The nanobody covered a patch near the N-terminus of its target, an HTH gntR-type domain-containing protein from Mycoplasmatota. Two helical stretches and the loop between them formed this surface, which mixed hydrophobic side chains with charged ones.

Target sequence: MRIKSHIEHLIHAGAFLEGEALPSVRKIALDMGVNPNTVMKSYQSLERDGLIEIIPKKGAFVKSFQSINHPKLKELDSIINQLKLDYSSDDIIKYIQSLLGGNKK

Starting nanobody: QVQLVESGGGLVQAGGSLRLSCAASGYTLSNYDVGWFRQAPGKEREGVAAMYIGEGLTLYADSVKGRFTISRDKGKNTVYLQMDSLKPEDTATYYCAASRGESLRSSGAQWGQGTQVTVSS

Predicted starting complex, target first:
């Protein structure tokens, strides 16, 4: 249960990259000595909520943040639209890439 | 290669607190899954706490939930286990483990030598 809510919070907080793999069900179950069905139920609930995609034999992957109705994404939409009045999309993209890269070498 | 050294164990009275440290040498643990395991005499080694996907996902054994906290320092070379409200049942050798993508129990994972925690009544 807490696995689902914890991952949900992290996805909404933007802690994952689009398409980022979650730890496998077997890995968590082995590491923590918990029933793999409990972990799988949490992942399946996240998939039903549209937050992850479970691909058989490949794993569980975080879906695009654009498909998530997060309040901060709504605020970001508004800010981006305002910026587009004065800046090109390419300029905005480059600025955002600079922020996300974090390295000024 | 990551080399892990645990410290901070000792003797403490029930209800007390300890903070275990696990220092990585030669490497940062920024892209490693990390965890704490413990083994009491006559028992199998059990997972206590794990931190996956950098610092994002933390999981705890039910027996320690709400009492233990796993964390990393800013430089991500040291992993901590804050242990509060300690019980005699927490007496064990505590091990730090790290791996890149594989299970923390796998042969590819790195383990420390362990530190003893003893909780007296």
């Amino acid at each position: 249960m807490r696995i689902k809510s914890h991952i949900e919070h992290l996805i909404h907080a933007g802690a994952f990259l689009e398409g980022e793999a979650l730890p496998s069900v077997r890995k968590i179950a082995l590491d923590m000595g918990v029933n793999p069905n409990t972990v799988m139920k949490s992942y399946q609930s996240l998939e039903r909520d549209g937050l992850i995609e479970i691909i058989p034999k490949k794993g569980a992957f975080v879906k695009s943040f654009q498909s998530i109705n997060h309040p901060k994404l709504k605020e970001l939409d508004s800010i981006i639209n305002q910026l587009k009045l004065d800046y090109s999309s390419d300029d905005i993209i480059k600025y955002i890439q600079s922020l996300l890269g974090g390295n000024k070498k | 290669q990551v080399q892990l050294v645990e410290s901070g164990g000792g003797l403490v009275q029930a209800g007390g607190s300890l903070r275990l440290s696990c220092a990585a040498s030669g490497y940062t643990l920024s892209n490693y899954d990390v965890g704490w395991f413990r083994q009491a005499p006559g028992k199998e080694r059990e997972g206590v706490a794990a931190m996956y996907i950098g610092e994002g996902l933390t999981l705890y054994a039910d027996s320690v939930k709400g009492r233990f906290t796993i964390s990393r320092d800013k430089g991500k070379n040291t992993v901590y286990l804050q242990m509060d409200s300690l019980k005699p049942e927490d007496t064990a050798t505590y091990y730090c483990a790290a791996s890149r993508g594989e299970s923390l129990r796998s042969s590819g994972a790195q383990w420390g030598q362990g530190t003893q925690v003893t909780v007296s009544s």

Every structure and every effect on binding described here came from prediction, and none was measured. Numbering runs sequentially along each chain and follows no antibody scheme. The target residues discussed all fall between 2 and 32, and the binder's run from 33 upward. Each mutant was built on, and compared with, the best design up to that point, called the parent sequence.

The first mutation was Glu102Asp in CDR3, where the glutamate made a backbone hydrogen bond with target Lys27. The mutant was likely on par with the parent sequence and was not kept. Aspartate only grazed Lys27, which suggested that this particular bond was dispensable.

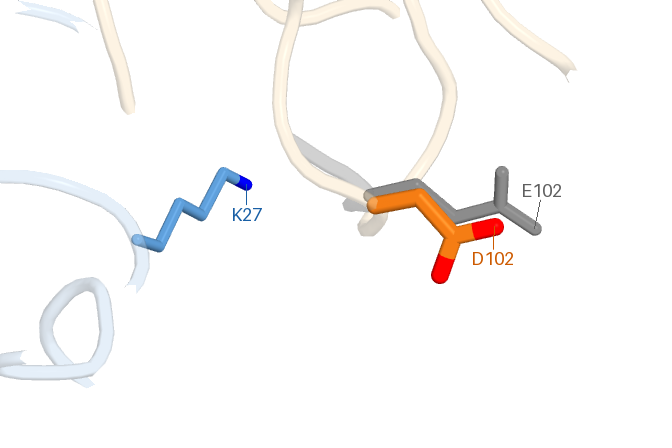
Glu102Asp beside target Lys27, with the old side chain gray, the new one orange and target residues blue, as in all the close-ups. Each close-up shows one of several predicted models, with close polar atoms joined by dashes; the discussion ignores those that don't recur across predictions.

Ile53Pro replaced a CDR2 side chain that rested against target Phe16, Leu22 and Pro23. According to the prediction, this variant bound less well than the parent sequence. It could not be placed reliably on the target, so there were no contacts to interpret, though proline may have bent the loop unfavorably here.

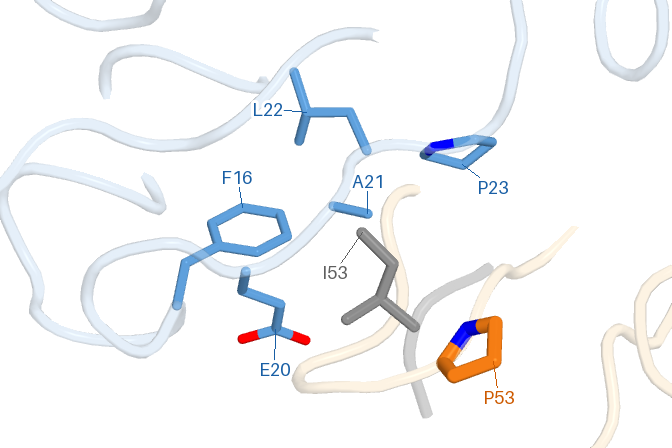
Ile53Pro with target Phe16, Glu20, Ala21, Leu22 and Pro23.

Further along CDR2, Leu57Gly removed a side chain lying against target His6, Ile7 and Pro23. It made predicted binding weaker. Again no trustworthy binding mode emerged, but glycine would presumably have left a hydrophobic patch uncovered and loosened the loop.

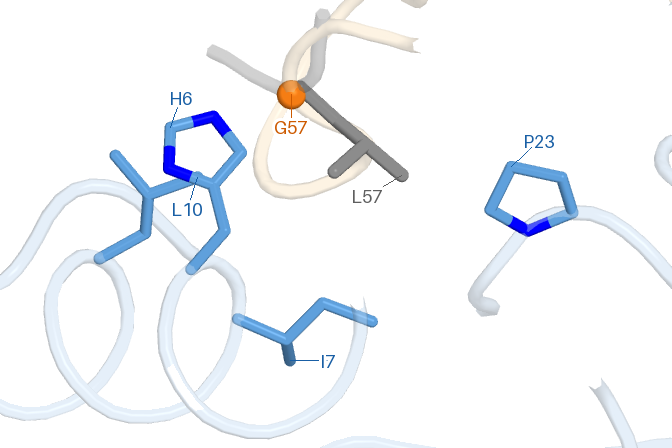
Leu57Gly, overlaid on the earlier design's pose, with target His6, Ile7, Leu10 and Pro23.

Glu55Gly + Arg105Lys changed two loops at once. Glu55 in CDR2 had no consistent partner, while Arg105 in CDR3 hydrogen bonded to the backbone of target Leu30 and Asp31. With both in place, the binder appeared in the model to outbind the parent sequence, and it became the new parent. Gly55 lay lightly against target Leu10, Ala15, Phe16 and Glu20, Lys105 just brushed Leu30 and Asp31, and Ile53 lost its packing. Removing an acid near Glu20 may have let CDR2 settle differently, but the pairing left the credit unassigned.

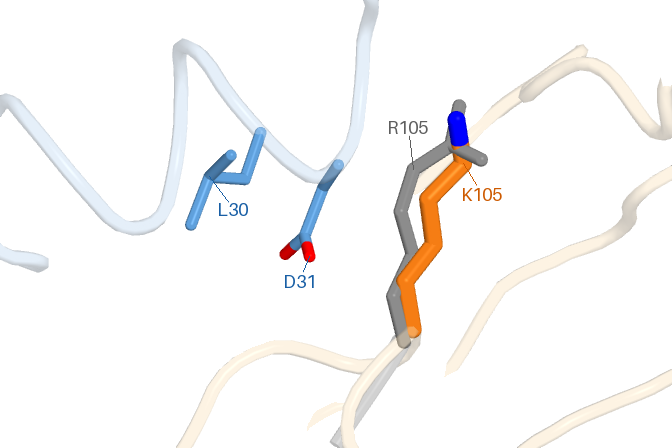
Arg105Lys, one of the paired mutations, with target Leu30 and Asp31.

Leu59Pro altered the CDR2 leucine that nestled among target Ile3, Ile28 and Met32. The result was likely a poorer binder than the parent sequence. Proline reached only Met32, and was probably too short to fill this hydrophobic cluster.

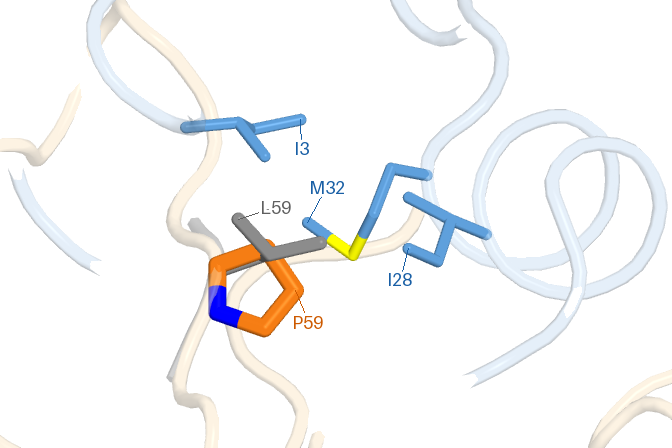
Leu59Pro with target Ile3, Ile28 and Met32.

In CDR1, Asp33Arg reversed the charge of a residue that formed a salt bridge with target Lys27. The prediction had this variant binding far worse than the parent sequence. Its position on the target was uncertain, but a long cation facing a lysine would be expected to turn attraction into repulsion.

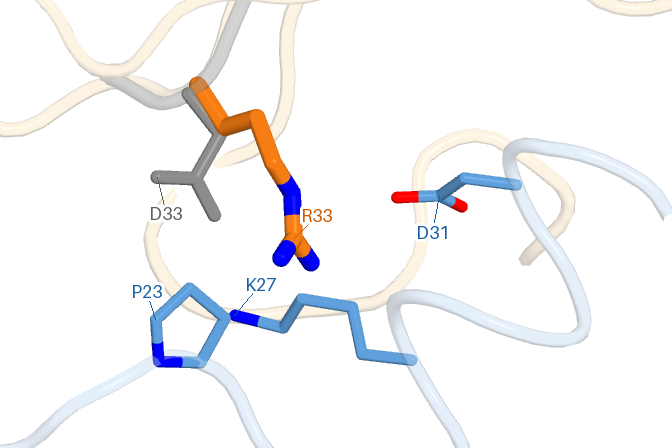
Asp33Arg, overlaid on the earlier design's pose, with target Pro23, Lys27 and Asp31.

Leu57Val returned to the leucine that touched target His6, Ile7 and Pro23. It made predicted binding stronger and was carried forward. Valine sat against Phe16 and Pro23, and the binder's framework Phe37 came into contact with target Asp31. A shorter, branched side chain may have allowed a closer fit while keeping the hydrophobic cover that glycine lacked.

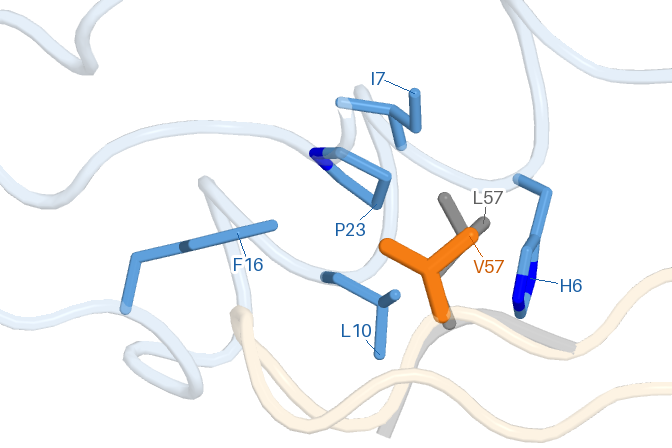
Leu57Val with target His6, Ile7, Leu10, Phe16 and Pro23.

Gly55Ser added a small side chain where glycine skimmed target Leu10, Ala15, Phe16 and Glu20. With serine in place, the modelled binder fell far short of the parent sequence. No dependable pose was found. The loop may have needed either the clearance or the backbone angles that glycine allows.

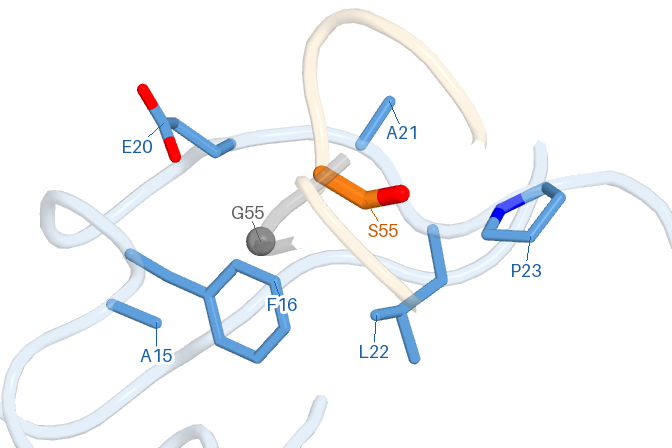
Gly55Ser with target Ala15, Phe16, Glu20 and neighboring loop residues.

Next door, Gly54Arg replaced a glycine in faint contact with target Phe16, Glu20 and Ala21. This was likely a weaker binder than the parent sequence. Arginine stretched over Ala21, Leu22 and Pro23 without forming a salt bridge to Glu20. Binder Glu102 regained its backbone bond with Lys27 and Phe37 left Asp31, hinting that the extra bulk had shifted the nanobody.

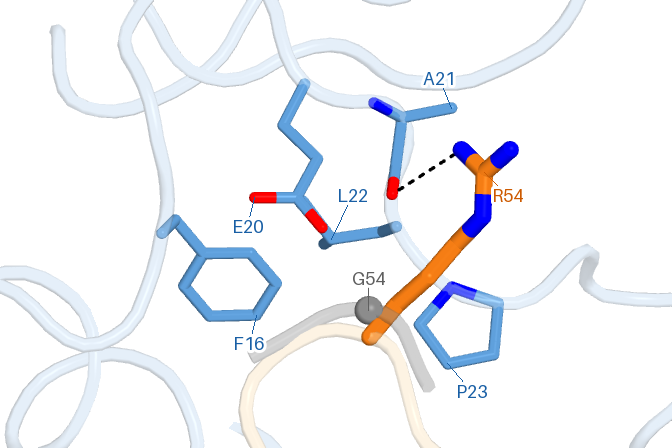
Gly54Arg with target Phe16, Glu20, Ala21, Leu22 and Pro23.

Gly54Pro put a ring at the same lightly touching position. According to the prediction, this variant bound better than the parent sequence, which it replaced. Proline pressed against target Phe16 and Glu20, and binder Leu59 picked up contact with Ile3, while Val57 released Phe16 and Phe37 released Asp31. The compact ring plausibly stiffened the turn while presenting a nonpolar face to Phe16.

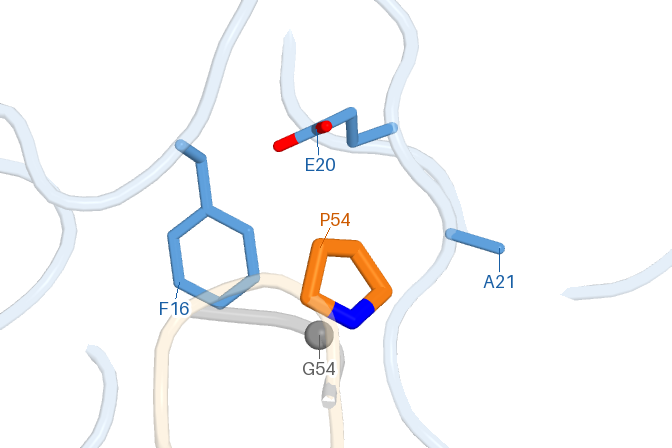
Gly54Pro with target Phe16, Glu20 and Ala21.

Pro54Phe exchanged that ring, seated on target Phe16 and Glu20, for an aromatic one. It made predicted binding much weaker. Phenylalanine lay on Glu20 and Ala21, leaving Phe16 to Val57, which lost Ile7. Binder Lys105 also lost a hydrogen bond that it made to the Leu30 backbone in the parent. The larger ring seemed to unsettle the interface well beyond its own site.

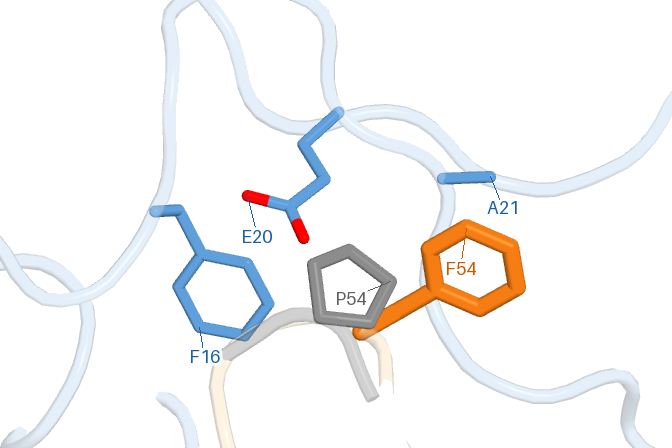
Pro54Phe with target Phe16, Glu20 and Ala21.

Thr58Tyr + Lys105Arg changed a CDR2 threonine that hydrogen bonded to target His6 through both backbone and side chain, along with the lysine bonded to the Leu30 backbone. With the pair in place, the binder was predicted to underperform the parent sequence. Tyrosine kept the backbone bond but traded the side-chain bond for packing on His6. Arginine bonded to the backbone of Leu30 and Asp31 and leaned on Asp31. Losing the threonine hydroxyl may have mattered, though neither mutation was tested alone.

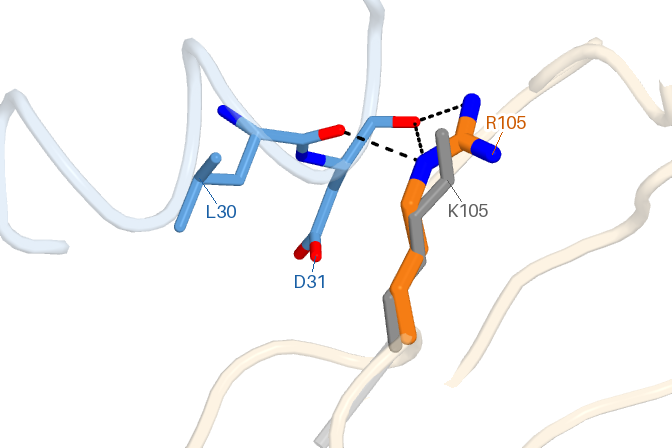
Lys105Arg, one of the paired mutations, with target Leu30 and Asp31.

Pro54Met offered a flexible hydrophobic chain in place of the proline on target Phe16 and Glu20. It was likely a far poorer binder than the parent sequence. Methionine lay along Glu20, Ala21 and Pro23 and, like arginine and phenylalanine, missed Phe16. Compactness and backbone shape evidently counted for more here than hydrophobicity alone.

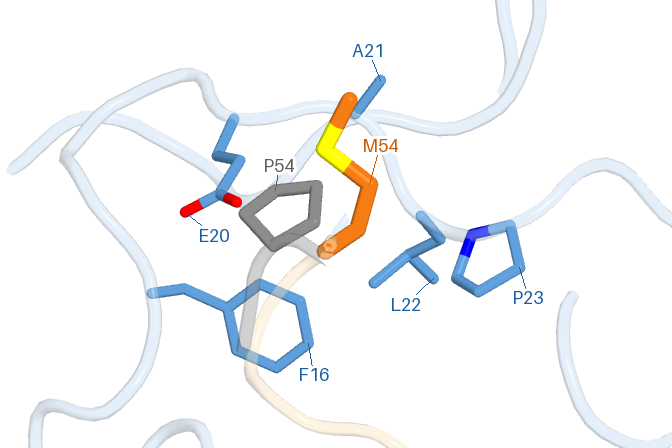
Pro54Met with target Phe16, Glu20, Ala21, Leu22 and Pro23.

Gly56Leu enlarged a CDR2 residue that hardly met target His6 and Leu10. In the prediction, this variant bound about as well as the parent sequence, which was retained. Leucine remained just as peripheral, probably pointing away from the target. Elsewhere, Val57 gained Phe16 and Leu59 lost Ile3.

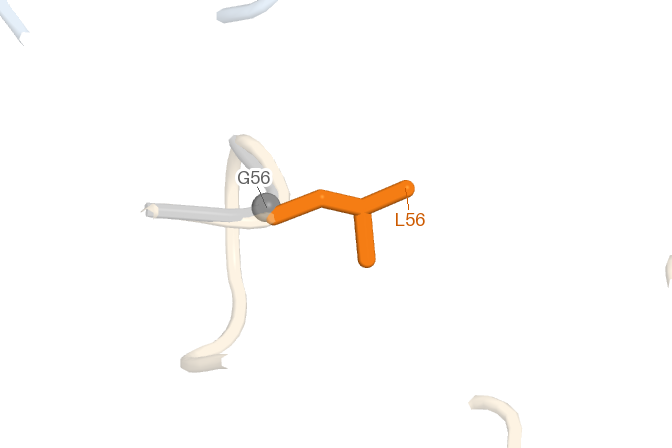
Gly56Leu, with no target residue near enough to be drawn.

Gly55Ser + Lys105Arg revisited the glycine close to target Leu10, Ala15 and Phe16 and the lysine bonded to Leu30. Together they made predicted binding much weaker. Arginine again engaged Leu30 and Asp31. Serine and Val57 both met Phe16, while Pro54 lost it and Val57 lost Leu10. Serine was the likelier cause, since it had been very costly by itself in an earlier parent.

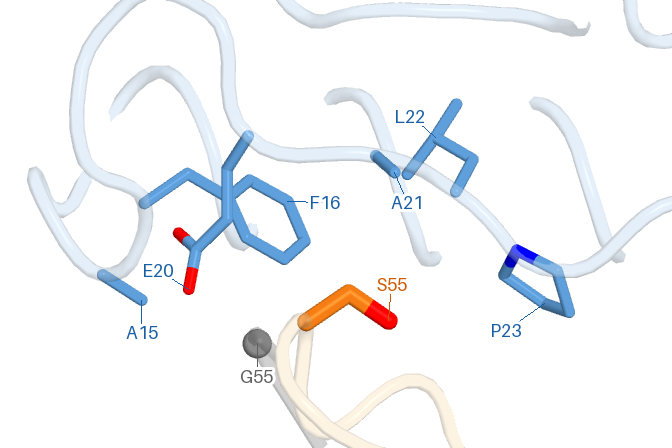
Gly55Ser, one of the paired mutations, with target Ala15, Phe16, Glu20 and neighboring loop residues.

Val57Thr swapped a methyl for a hydroxyl on the valine, which by then touched target Ile7, Leu10 and Pro23. With threonine in place, the modelled binder appeared to trail the parent sequence. Threonine kept Ile7 and Pro23 but not Leu10, and Pro54 came off Phe16, while framework Lys65 met target Arg2. Since the two side chains are nearly the same shape, polarity in a greasy site was the probable cost.

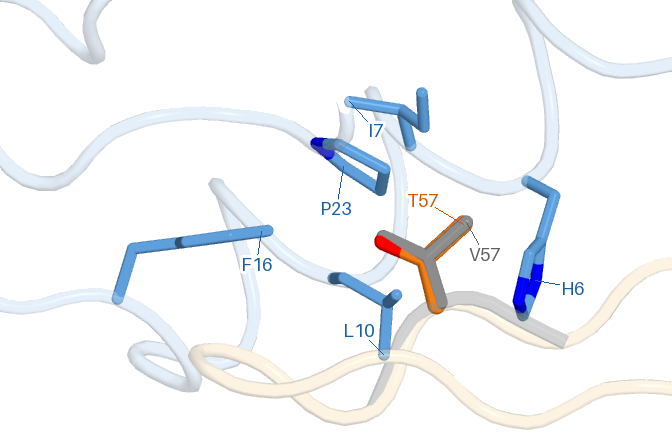
Val57Thr with target His6, Ile7, Leu10, Phe16 and Pro23.

The best design overall carried Gly54Pro + Glu55Gly + Leu57Val + Arg105Lys. It was predicted to bind far better than the starting nanobody, and its interface was modelled with confidence.

Final nanobody: QVQLVESGGGLVQAGGSLRLSCAASGYTLSNYDVGWFRQAPGKEREGVAAMYIPGGVTLYADSVKGRFTISRDKGKNTVYLQMDSLKPEDTATYYCAASRGESLKSSGAQWGQGTQVTVSS

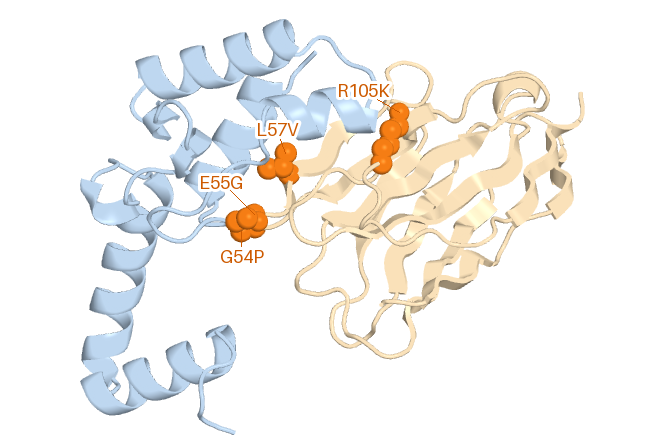
The final complex, with the target pale blue, the binder pale orange and the side chains that differ from the start as orange spheres.

The predictions favored a compact, largely nonpolar CDR2 against this target. That meant proline at 54 on target Phe16 and Glu20, glycine at 55, valine at 57 on Ile7, Leu10 and Pro23, and leucine at 59 among Ile3, Ile28 and Met32. Thr58 hydrogen bonded to His6, and the unmutated Tyr52 covered Pro23, Lys27 and Ile28 while bonding to Asp31.

On the polar side, the models favored an acid at binder position 33 facing target Lys27. CDR3 supplied hydrogen bonds from Gly101 to Lys27, from Ser103 and Leu104 to Asp31, and from Lys105 to the Leu30 backbone, although lysine's advantage over arginine was never isolated. Positions 56 and 102 tolerated the substitutions tried. The predictions argued against a positive charge at 33, proline at 53 or 59, long or bulky side chains at 54, even a serine at 55, and a polar or missing side chain at 57.